The target is a response regulator transcription factor from Actinomycetes, possibly just one domain of it. The site is a helical surface crossed by a short loop. The binder is an antibody Fv, with residues marked HC (heavy chain) or LC (light chain) and numbered sequentially along each chain. Unmarked residues belong to the target.

Target sequence: MQATLLAATTPPPAAAAPETVPVPAADREPPDHLTQREAEILTLIARGLTNTEIATTLFLSNNTVKTHINRIFAKTASRDRVAATRYARDHGMG

Starting design: VH: QVQLVESGAEVKKPGSSVKVSCKASGGSLRDDIISWVRQAPGQGPEWMGGIIVIFDATKYAPKFQGRVTITADDFAGTVYMELSSLRSEDTAMYYCAKGGDDDMDDTFDVWGKGTTVTVSS VL: QSVLTQPPSVSAAPGQKVTISCSGSSSNIASFPVSWYQQLPGTAPKLLIYDNNKRPSGIPDRFSGSKSGTSATLGITGLQTGDEADYYCGTLDNSSTKAIVFGGGTKLTVL

In silico complex, binder last:
């Protein structure tokens, strides 16, 4: 019963960021240059984990998680976590 | 630049426990992963485990799971390692070491001088 | 085993080149970045190479790293007597719970 309520109160993963430019991975960003660490982190982003949860899951410093997320955003042409989540789902990563 | 200093050398009997501290100077450990690495005489280093200090989140090498406990104080000024059920094979130099960030996240970029734990009857 | 294998010793004359190997498996070297450490006598280890082939600030370019498959190599050129030390490779191992592992070490003698 309460699990359904908690799931209903979770922010939707597709919550729109202010995005004026399309984020087509094919045009600006080589999608296949993710390192193993970056792919692990992107998978966890797509599952809805916070930076803290990613850090504890992978045993990384908070700064390292932030750095890798920024690199993921650049490599996948994602403006934010919503766009990165979409990329992950489009490529079967999460 | 952070410098790490372990507590003083200890001589222990088999079956007892030891608790070693690691203090920082020249900075804070709050944002860091602090690990404990030991090195028996003439042997390679051996990672025992570590702690993400700000999150109080620990990870232990399988060999030491159940015998080692790593903790930190609330202000991340000191990290501790306690090793229980000591045996002669635990005689070693014990180092605390700071994990690197970013591309160095699987490395140790700052090491203490080490402290000796000797286990003998 | 998740242990990384290194030759116990290597030697070469001043000015020469030496390589030190580190042999692992698909659960470690083939899957994760490799690091190298130098341990001068009576001192703590010092990070020499990270991310397979990168040098921290202050490490001269005479030190190089590479990896291929399940093996990694540390190269040292222009050998100096001050390079006499023990050298260790390190990486992650995921054969069970992911953990950091080191090689048994290689003693370099400069003759």
């Amino acid at each position: 019963m309460q699990a359904t309520l908690l799931a209903a109160t979770t922010p939707p993963p597709a919550a729109a960021a202010p995005e004026t430019v399309p984020v087509p991975a094919a045009d600006r960003e080589p999608p296949d240059h993710l390192t193993q660490r970056e792919a692990e982190i992107l998978t966890l982003i797509a599952r809805g984990l916070t930076n803290t949860e990613i850090a504890t899951t992978l045993f990384l410093s908070n700064n390292t998680v932030k750095t890798h997320i920024n690199r993921i955003f650049a490599k996948t042409a994602s403006r934010d976590r919503v766009a990165a989540t979409r990329y992950a789902r489009d490529h079967g990563m999460g | 630049q952070v410098q790490l200093v372990e507590s003083g050398a200890e001589v222990k009997k088999p079956g007892s426990s030891v608790k070693v501290s690691c203090k920082a100077s020249g900075g804070s450990l709050r944002d860091d992963i602090i690990s404990w690495v030991r090195q028996a005489p003439g042997q390679g280093p051996e990672w025992m485990g570590g702690i993400i200090v700000i999150f109080d989140a620990t990870k232990y090498a399988p060999k030491f799971q159940g015998r080692v406990t790593i903790t930190a104080d609330d202000f991340a000024g000191t990290v501790y390692m306690e090793l229980s059920s000591l045996r002669s094979e635990d005689t070693a130099m014990y180092y605390c070491a700071k994990g690197g960030d970013d591309d160095m996240d699987d490395t140790f970029d700052v090491w203490g001088k080490g402290t000796t734990v000797t286990v003998s009857s | 085993q998740s242990v990384l294998t290194q030759p116990p010793s290597v030697s070469a004359a001043p000015g020469q080149k030496v390589t030190i190997s580190c042999s692992g498996s698909s659960s470690n070297i083939a899957s994760f970045p490799v690091s190298w450490y130098q341990q001068l006598p009576g001192t703590a280890p010092k990070l020499l190479i990270y991310d397979n082939n990168k040098r921290p600030s202050g490490i001269p370019d005479r030190f190089s790293g590479s990896k291929s498959g399940t093996s990694a190599t540390l190269g040292i050129t222009g050998l100096q007597t001050g390079d006499e030390a023990d050298y260790y490779c390190g990486t992650l191992d995921n054969s069970s719970t992911k953990a950091i592992v080191f090689g048994g070490g290689t003693k370099l003698t400069v003759l």

The target loop comprises Phe59, Leu60 and Ser61. The helices contribute Arg37, Thr52, Ala55, Thr56, Asn62, Asn63, Thr64, Thr67, His68 and Arg71. Every structure and effect described here is computed, not measured. Each variant is built on the current lead, initially the starting design, and compared with it.

## Variant 1

HC Ile52→Val + HC Lys59→Met alters CDR-H2, where both original residues rest against Phe59 and the isoleucine also meets Thr56. With this pair, the binder is expected to bind much less tightly. No reliable pose emerges. Valine's shorter reach may loosen the packing, but the methionine could also be responsible.

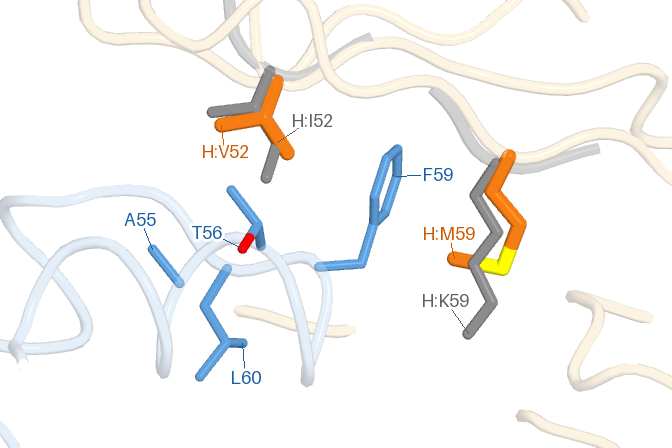
HC Ile52→Val + HC Lys59→Met near Thr56 and Phe59, with old side chains gray, new ones orange and target residues blue. Each close-up shows one of several predicted models, with close polar atoms joined by dashes; the text counts only contacts that most of the models share.

## Variant 2

In HC Ala57→Trp + HC Gly100→Asp + LC Ser31→Pro, the alanine sits against Thr56, while the glycine grazes Thr64 and the serine Gln36. If we introduce these, the prediction is far looser binding, with no dependable placement. Tryptophan may simply not fit the alanine's space, though it is not tested alone.

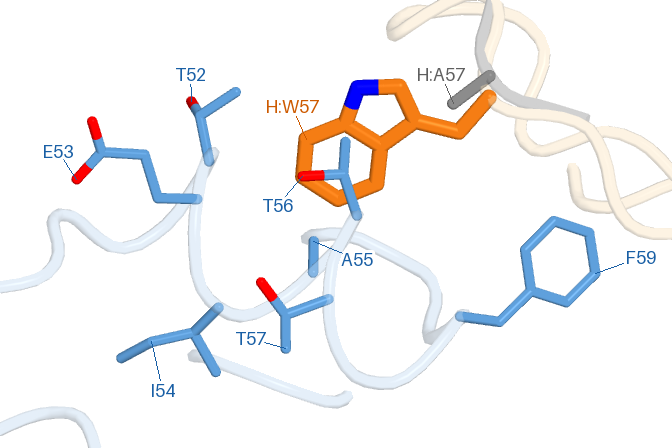
HC Ala57→Trp near Ala55 and Thr56, overlaid on the earlier pose.

## Variant 3

HC Asp102→Arg replaces a CDR-H3 residue that hydrogen-bonds to Thr67, packs against it, and bonds to Thr64 through the backbone. The predicted effect on affinity is strongly detrimental, and the pose becomes uncertain. A compact hydrogen-bond acceptor probably suits these threonines better than a long, positive donor.

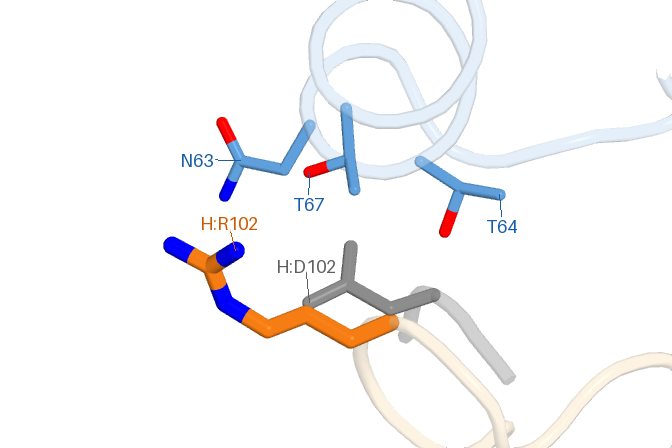
HC Asp102→Arg near Thr64 and Thr67, overlaid on the earlier pose.

## Variant 4

HC Thr58→Ala + HC Asp101→Leu removes a threonine that brushes Phe59 and an aspartate hydrogen-bonded to Ser61. With these substitutions, the modelled complex stays about as strong, and the lead is unchanged. The alanine still brushes Phe59 and the leucine finds no lasting partner. The Ser61 bond may be dispensable, although this variant adopts a different pose.

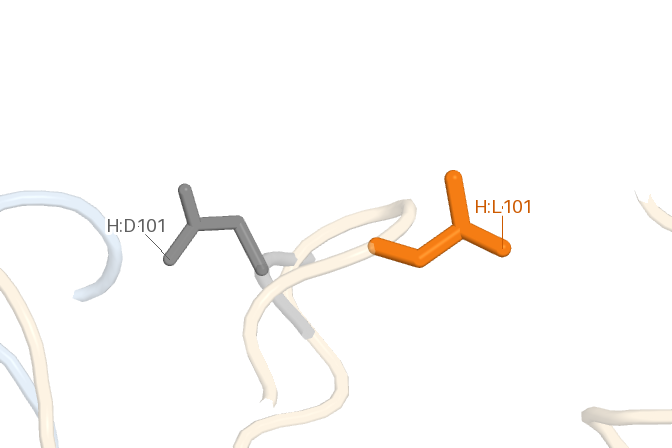
HC Asp101→Leu, with the old binder overlaid on the new pose and no target residue close enough to draw.

## Variant 5

HC Ile33→His + HC Gly50→Asn + HC Phe55→Ile spans CDR-H1 and CDR-H2. The isoleucine lies along Phe59, Leu60 and Ser61, the glycine skims Phe59, and the phenylalanine covers Thr52, Ala55, Thr56 and Asn62. Against the current lead, the computed outcome is strongly negative for binding. No convincing pose remains, plausibly because both hydrophobic patches are disturbed together.

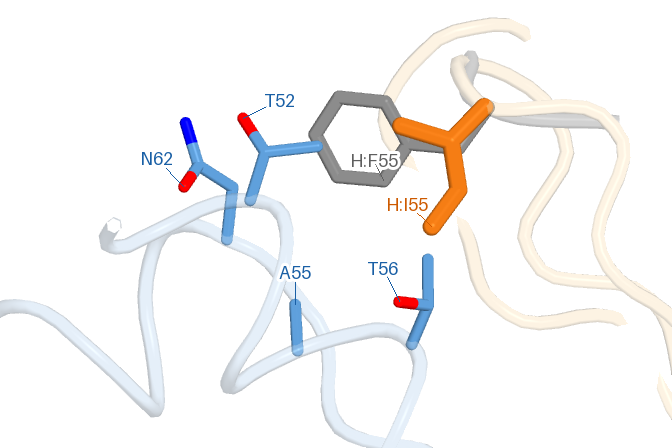
HC Phe55→Ile near Thr52, Ala55, Thr56 and Asn62, overlaid on the earlier pose.

## Variant 6

HC Ile51→Leu + HC Ala57→Val + HC Asp101→Tyr changes residues that respectively graze Phe59, pack against Thr56 and bond to Ser61. With these, the binder is expected to bind far less tightly, and it has no settled position. Since HC 101 tolerates leucine, crowding by the valine or tyrosine seems likelier than the missing bond.

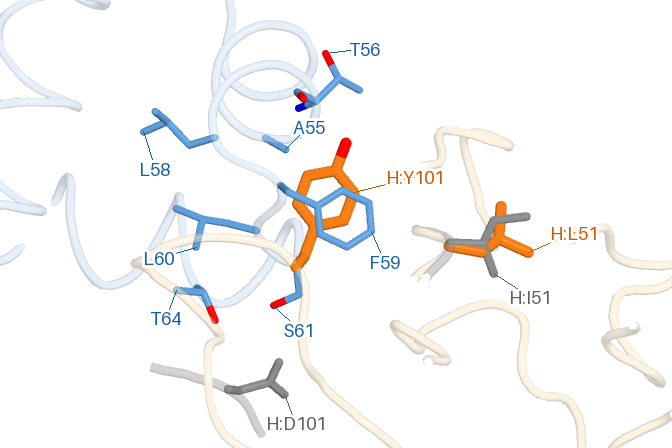
HC Asp101→Tyr + HC Ile51→Leu near Phe59, Ser61 and Thr64, overlaid on the earlier pose.

## Variant 7

HC Gly50→Ser + HC Ile51→Arg + HC Ile52→Lys rewrites a stretch whose first two residues skim Phe59 and whose third packs against Thr56 and Phe59. If we introduce all three, we can expect much looser binding. The complex cannot be placed reliably, perhaps because burying positive charge against this uncharged patch is costly.

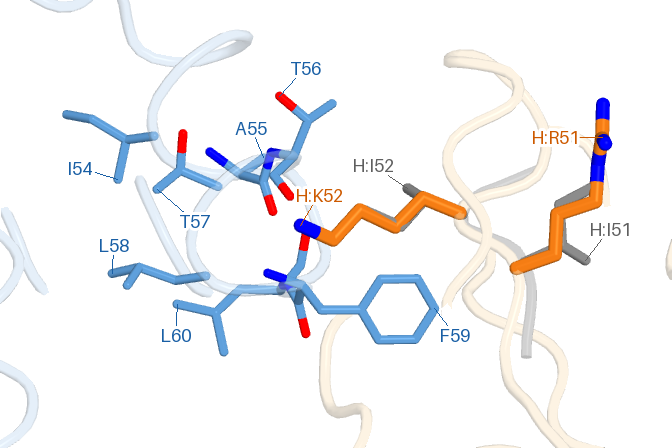
HC Ile52→Lys + HC Ile51→Arg near Thr56 and Phe59, overlaid on the earlier pose.

## Variant 8

HC Phe55→Met replaces the ring covering Thr52, Ala55, Thr56 and Asn62. The predicted effect on affinity is detrimental. Methionine reaches only Thr52 and Ala55, the pose shifts, and HC Ile33 loses touch with Ser61. A broad, flat ring apparently covers this surface better than a narrow, flexible chain.

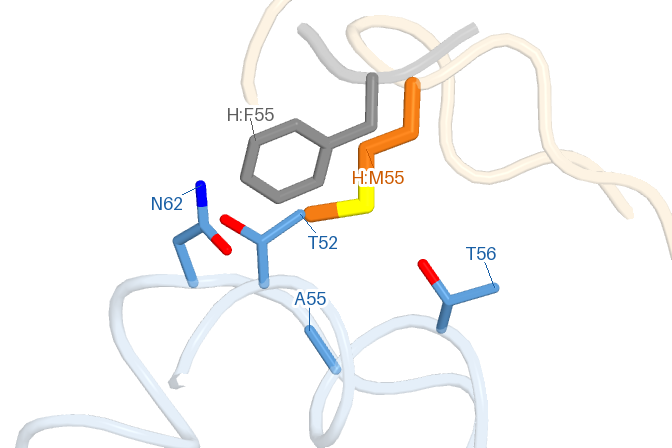
HC Phe55→Met beside Thr52, Ala55, Thr56 and Asn62.

## Variant 9

HC Phe55→Leu + HC Asp101→Ile removes the same ring along with the hydrogen bond to Ser61. Owing to this pair, the modelled complex weakens sharply and has no trustworthy pose. Leucine may cover too little surface, as methionine does, though the isoleucine could contribute.

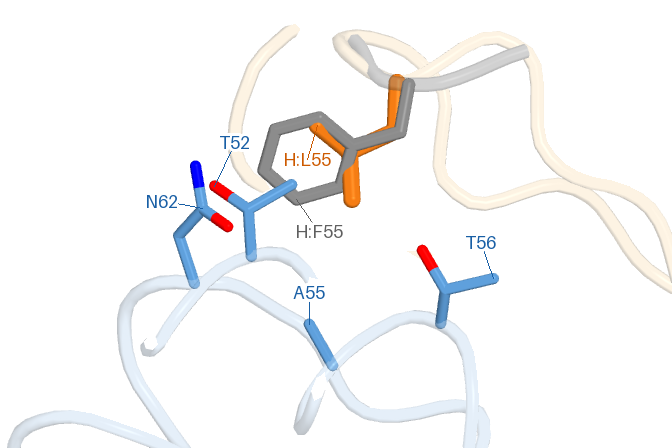
HC Phe55→Leu beside Thr52, Ala55, Thr56 and Asn62.

## Variant 10

HC Phe55→Met + HC Gly100→Ala + HC Asp103→Pro replaces the ring, the glycine near Thr64, and an aspartate salt-bridged to Arg71. Relative to the current lead, the computed outcome is strongly negative for binding, with no clear pose. Methionine alone does less harm, so the CDR-H3 changes probably add to it by removing the charge pair or restricting the backbone.

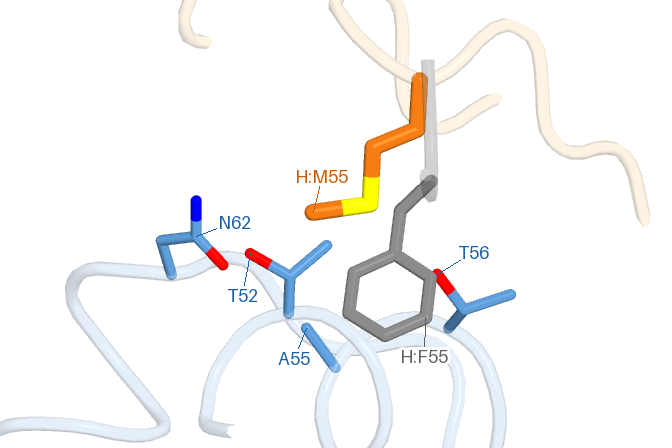
HC Phe55→Met with Thr52, Ala55, Thr56 and Asn62 alongside.

## Variant 11

HC Ile33→Arg + HC Gly100→Val + HC Asp103→Tyr alters the residues that lie along the target loop, graze Thr64 and pair with Arg71. With these, the binder is expected to bind much less tightly. No credible pose is found. Charge against Phe59 and Leu60, bulk in place of glycine, and the lost salt bridge are all possible causes.

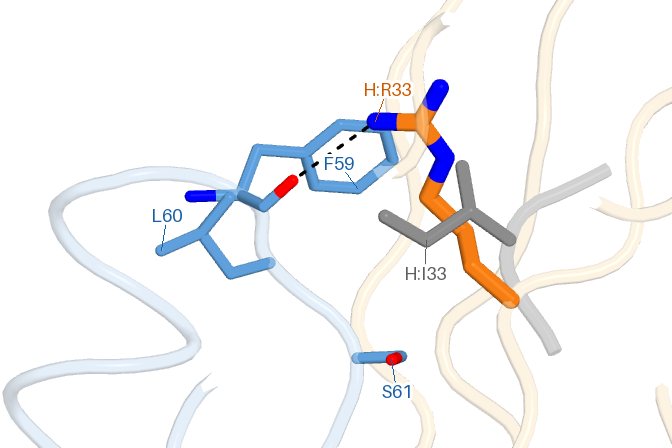
HC Ile33→Arg beside Phe59, Leu60 and Ser61.

## Variant 12

HC Asp105→Glu lengthens a CDR-H3 side chain that forms a salt bridge with Arg37 and rests on Leu60. If we introduce it, the prediction is tighter binding, and this variant becomes the current lead. Glutamate keeps both interactions and adds a hydrogen bond to His68. Its extra methylene probably supplies the reach while preserving the charge.

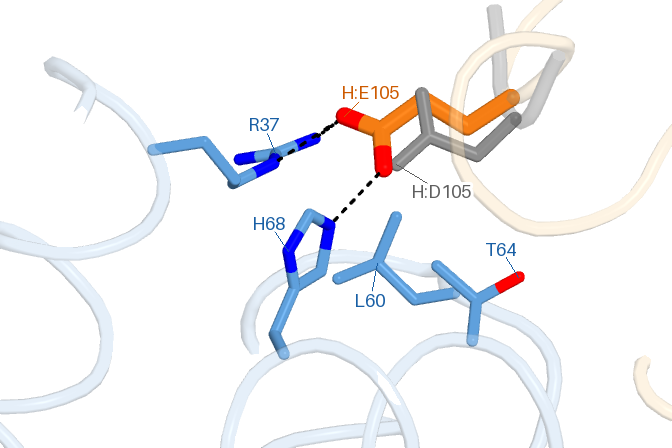
HC Asp105→Glu among Arg37, Leu60, Thr64 and His68.

## Variant 13

HC Gly100→Pro + HC Asp106→Ser replaces the glycine near Thr64 and another salt-bridge partner of Arg37. The predicted effect on affinity is strongly detrimental. Neither new residue holds a contact. HC Glu105 gains packing against Arg37, but HC Ala57 leaves Thr56, and HC Asp101 and HC Asp102 lose their bonds to Ser61 and Thr64. Such widespread losses suggest that proline distorts CDR-H3, although the missing charge may matter too.

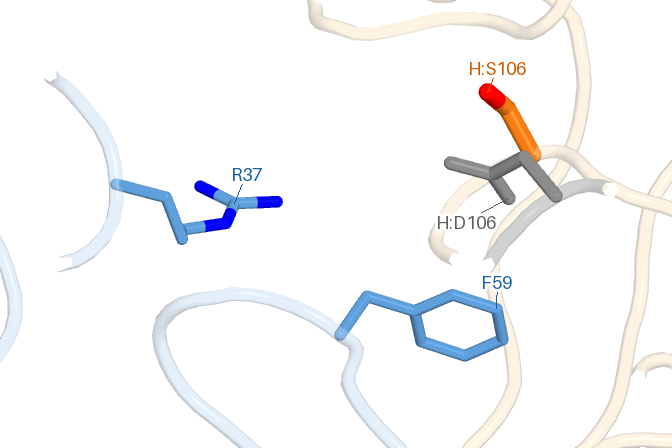
HC Asp106→Ser near Arg37 and Phe59.

## Variant 14

LC Asn94→Ser + LC Thr97→Asn + LC Ile100→Trp changes CDR-L3 residues that have no consistent contact with the target. Owing to these substitutions, the modelled complex strengthens, and all three carry into the new lead. Tryptophan packs against Phe59, while the serine and asparagine remain unengaged. HC Glu105 also gains packing against Arg37, and LC Lys98 forms a salt bridge with Glu40, as it does in the starting design. The large indole reaching Phe59 is the likeliest explanation, but it is not tested alone.

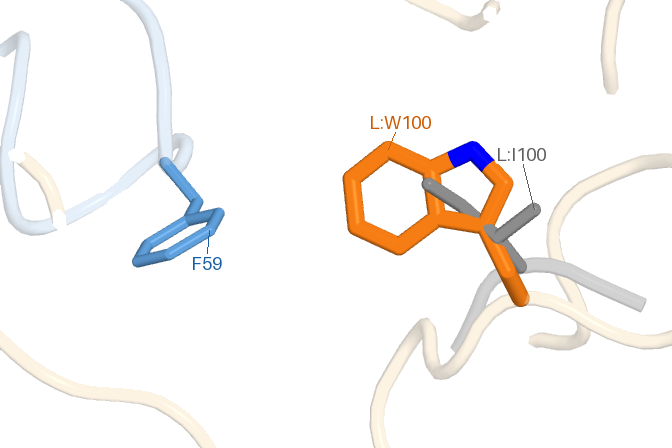
LC Ile100→Trp beside Phe59.

## Variant 15

HC Ile52→Phe + HC Thr58→Ile + HC Asp106→Tyr replaces residues that respectively pack against Thr56 and Phe59, brush Phe59, and pair with Arg37. Against the current lead, the computed outcome is strongly negative for binding.

In a shifted pose, the phenylalanine meets Ala55, Leu60 and Ser61 instead, and the new isoleucine has no stable contact. The tyrosine packs against Arg37 and Leu60 and bonds to the Leu58 backbone. Meanwhile HC Ile33 loses Ser61, HC Phe55 loses Ala55 and HC Glu105 loses Thr64. The bulkier residues seem to gain contacts at the expense of the existing fit.

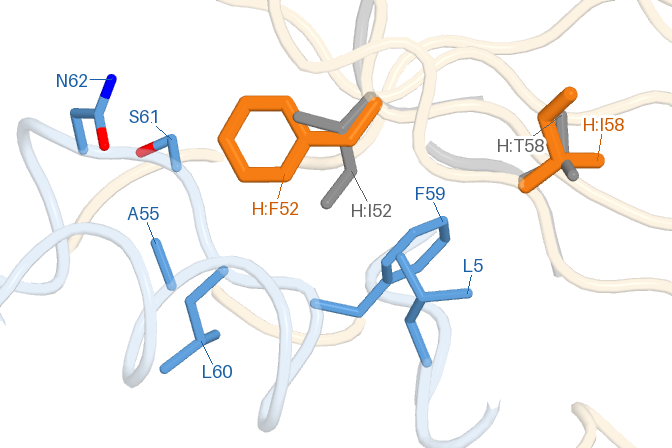
HC Ile52→Phe + HC Thr58→Ile near Ala55, Phe59, Leu60 and Ser61, with the old binder overlaid on the new pose.

## Variant 16

HC Ile33→Val trims the side chain lying along Phe59, Leu60 and Ser61. With it, the binder is expected to bind about as tightly, so the lead keeps isoleucine. Valine preserves those contacts, suggesting that either branched hydrophobic residue suffices. LC Lys98 now sits close to the like-charged Arg37.

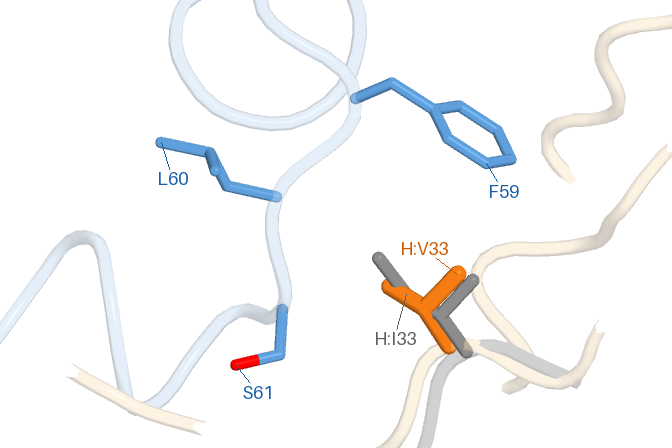
HC Ile33→Val beside Phe59, Leu60 and Ser61.

## Variant 17

HC Ile52→Glu + HC Lys59→Gln + HC Asp102→Glu changes two residues packed against Phe59 and the aspartate bonded to Thr64 and Thr67. If we introduce these, we can expect far looser binding, without a well-defined pose. A carboxylate probably suits the Phe59 patch poorly, and the longer acid at HC 102 may overshoot the threonines.

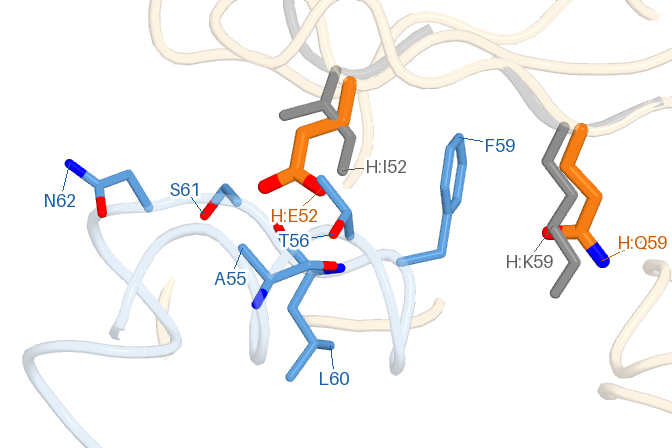
HC Ile52→Glu + HC Lys59→Gln near Thr56 and Phe59, overlaid on the earlier pose.

## Variant 18

HC Asp101→Glu + LC Lys98→Asn replaces an aspartate that now bonds to both Ser61 and Thr64, and the lysine paired with Glu40. The predicted effect on affinity is beneficial, and both substitutions are kept. Glutamate bonds only to Ser61, and asparagine has no regular partner. HC Glu105 stops packing against Arg37, and HC Asp106 loses its salt bridge to it. The contacts do not explain the gain, though removing a positive charge from the vicinity of Arg37 might help.

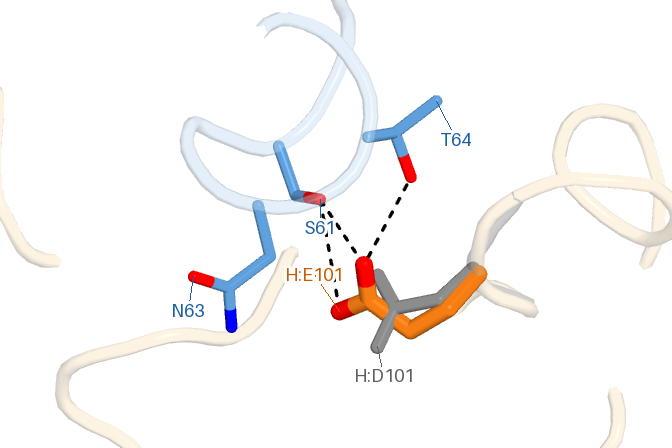
HC Asp101→Glu near Ser61, Asn63 and Thr64.

## The final design

Variant 18 is the best design overall, with a confidently modelled interface and much better predicted binding than the start. It carries HC Asp101→Glu + HC Asp105→Glu + LC Asn94→Ser + LC Thr97→Asn + LC Lys98→Asn + LC Ile100→Trp.

Final sequence: VH: QVQLVESGAEVKKPGSSVKVSCKASGGSLRDDIISWVRQAPGQGPEWMGGIIVIFDATKYAPKFQGRVTITADDFAGTVYMELSSLRSEDTAMYYCAKGGEDDMEDTFDVWGKGTTVTVSS VL: QSVLTQPPSVSAAPGQKVTISCSGSSSNIASFPVSWYQQLPGTAPKLLIYDNNKRPSGIPDRFSGSKSGTSATLGITGLQTGDEADYYCGTLDSSSNNAWVFGGGTKLTVL

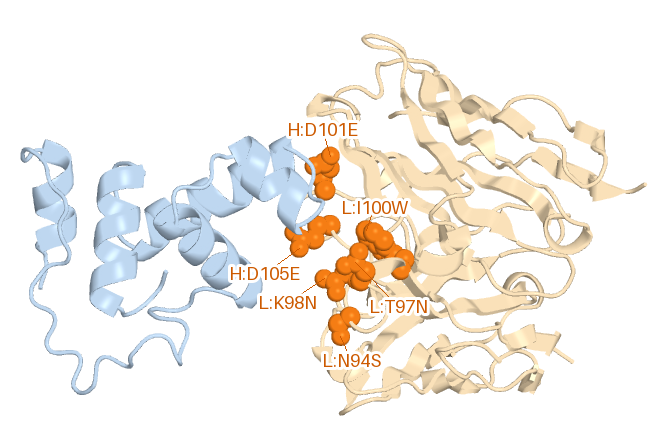
The final complex, with the target pale blue, the binder pale orange and side chains that differ from the start as orange spheres.

## What the target wants

The predictions favor close nonpolar packing around Phe59 and Thr56. This comes from isoleucine or valine at HC 33, together with HC Ile52, the small HC Ala57, HC Lys59 and the large ring of LC Trp100. HC 55 does best with phenylalanine spread across the adjoining helical surface.

On the polar side, they favor an acidic CDR-H3: HC Asp102 for Thr64 and Thr67, HC Asp103 for Arg71, and HC Glu105 to reach both Arg37 and His68. HC 101 is more permissive, with glutamate in the best design. The salt bridges from HC Asp106 and LC Lys98 appear dispensable.

The clearest things to avoid are arginine at HC 102 and methionine at HC 55. Variants that put charge at HC 33 or HC 52, add bulk at HC 52 or HC 57, or replace HC Gly100 or HC Asp103 are also predicted to bind poorly, though each includes other substitutions that may share the blame.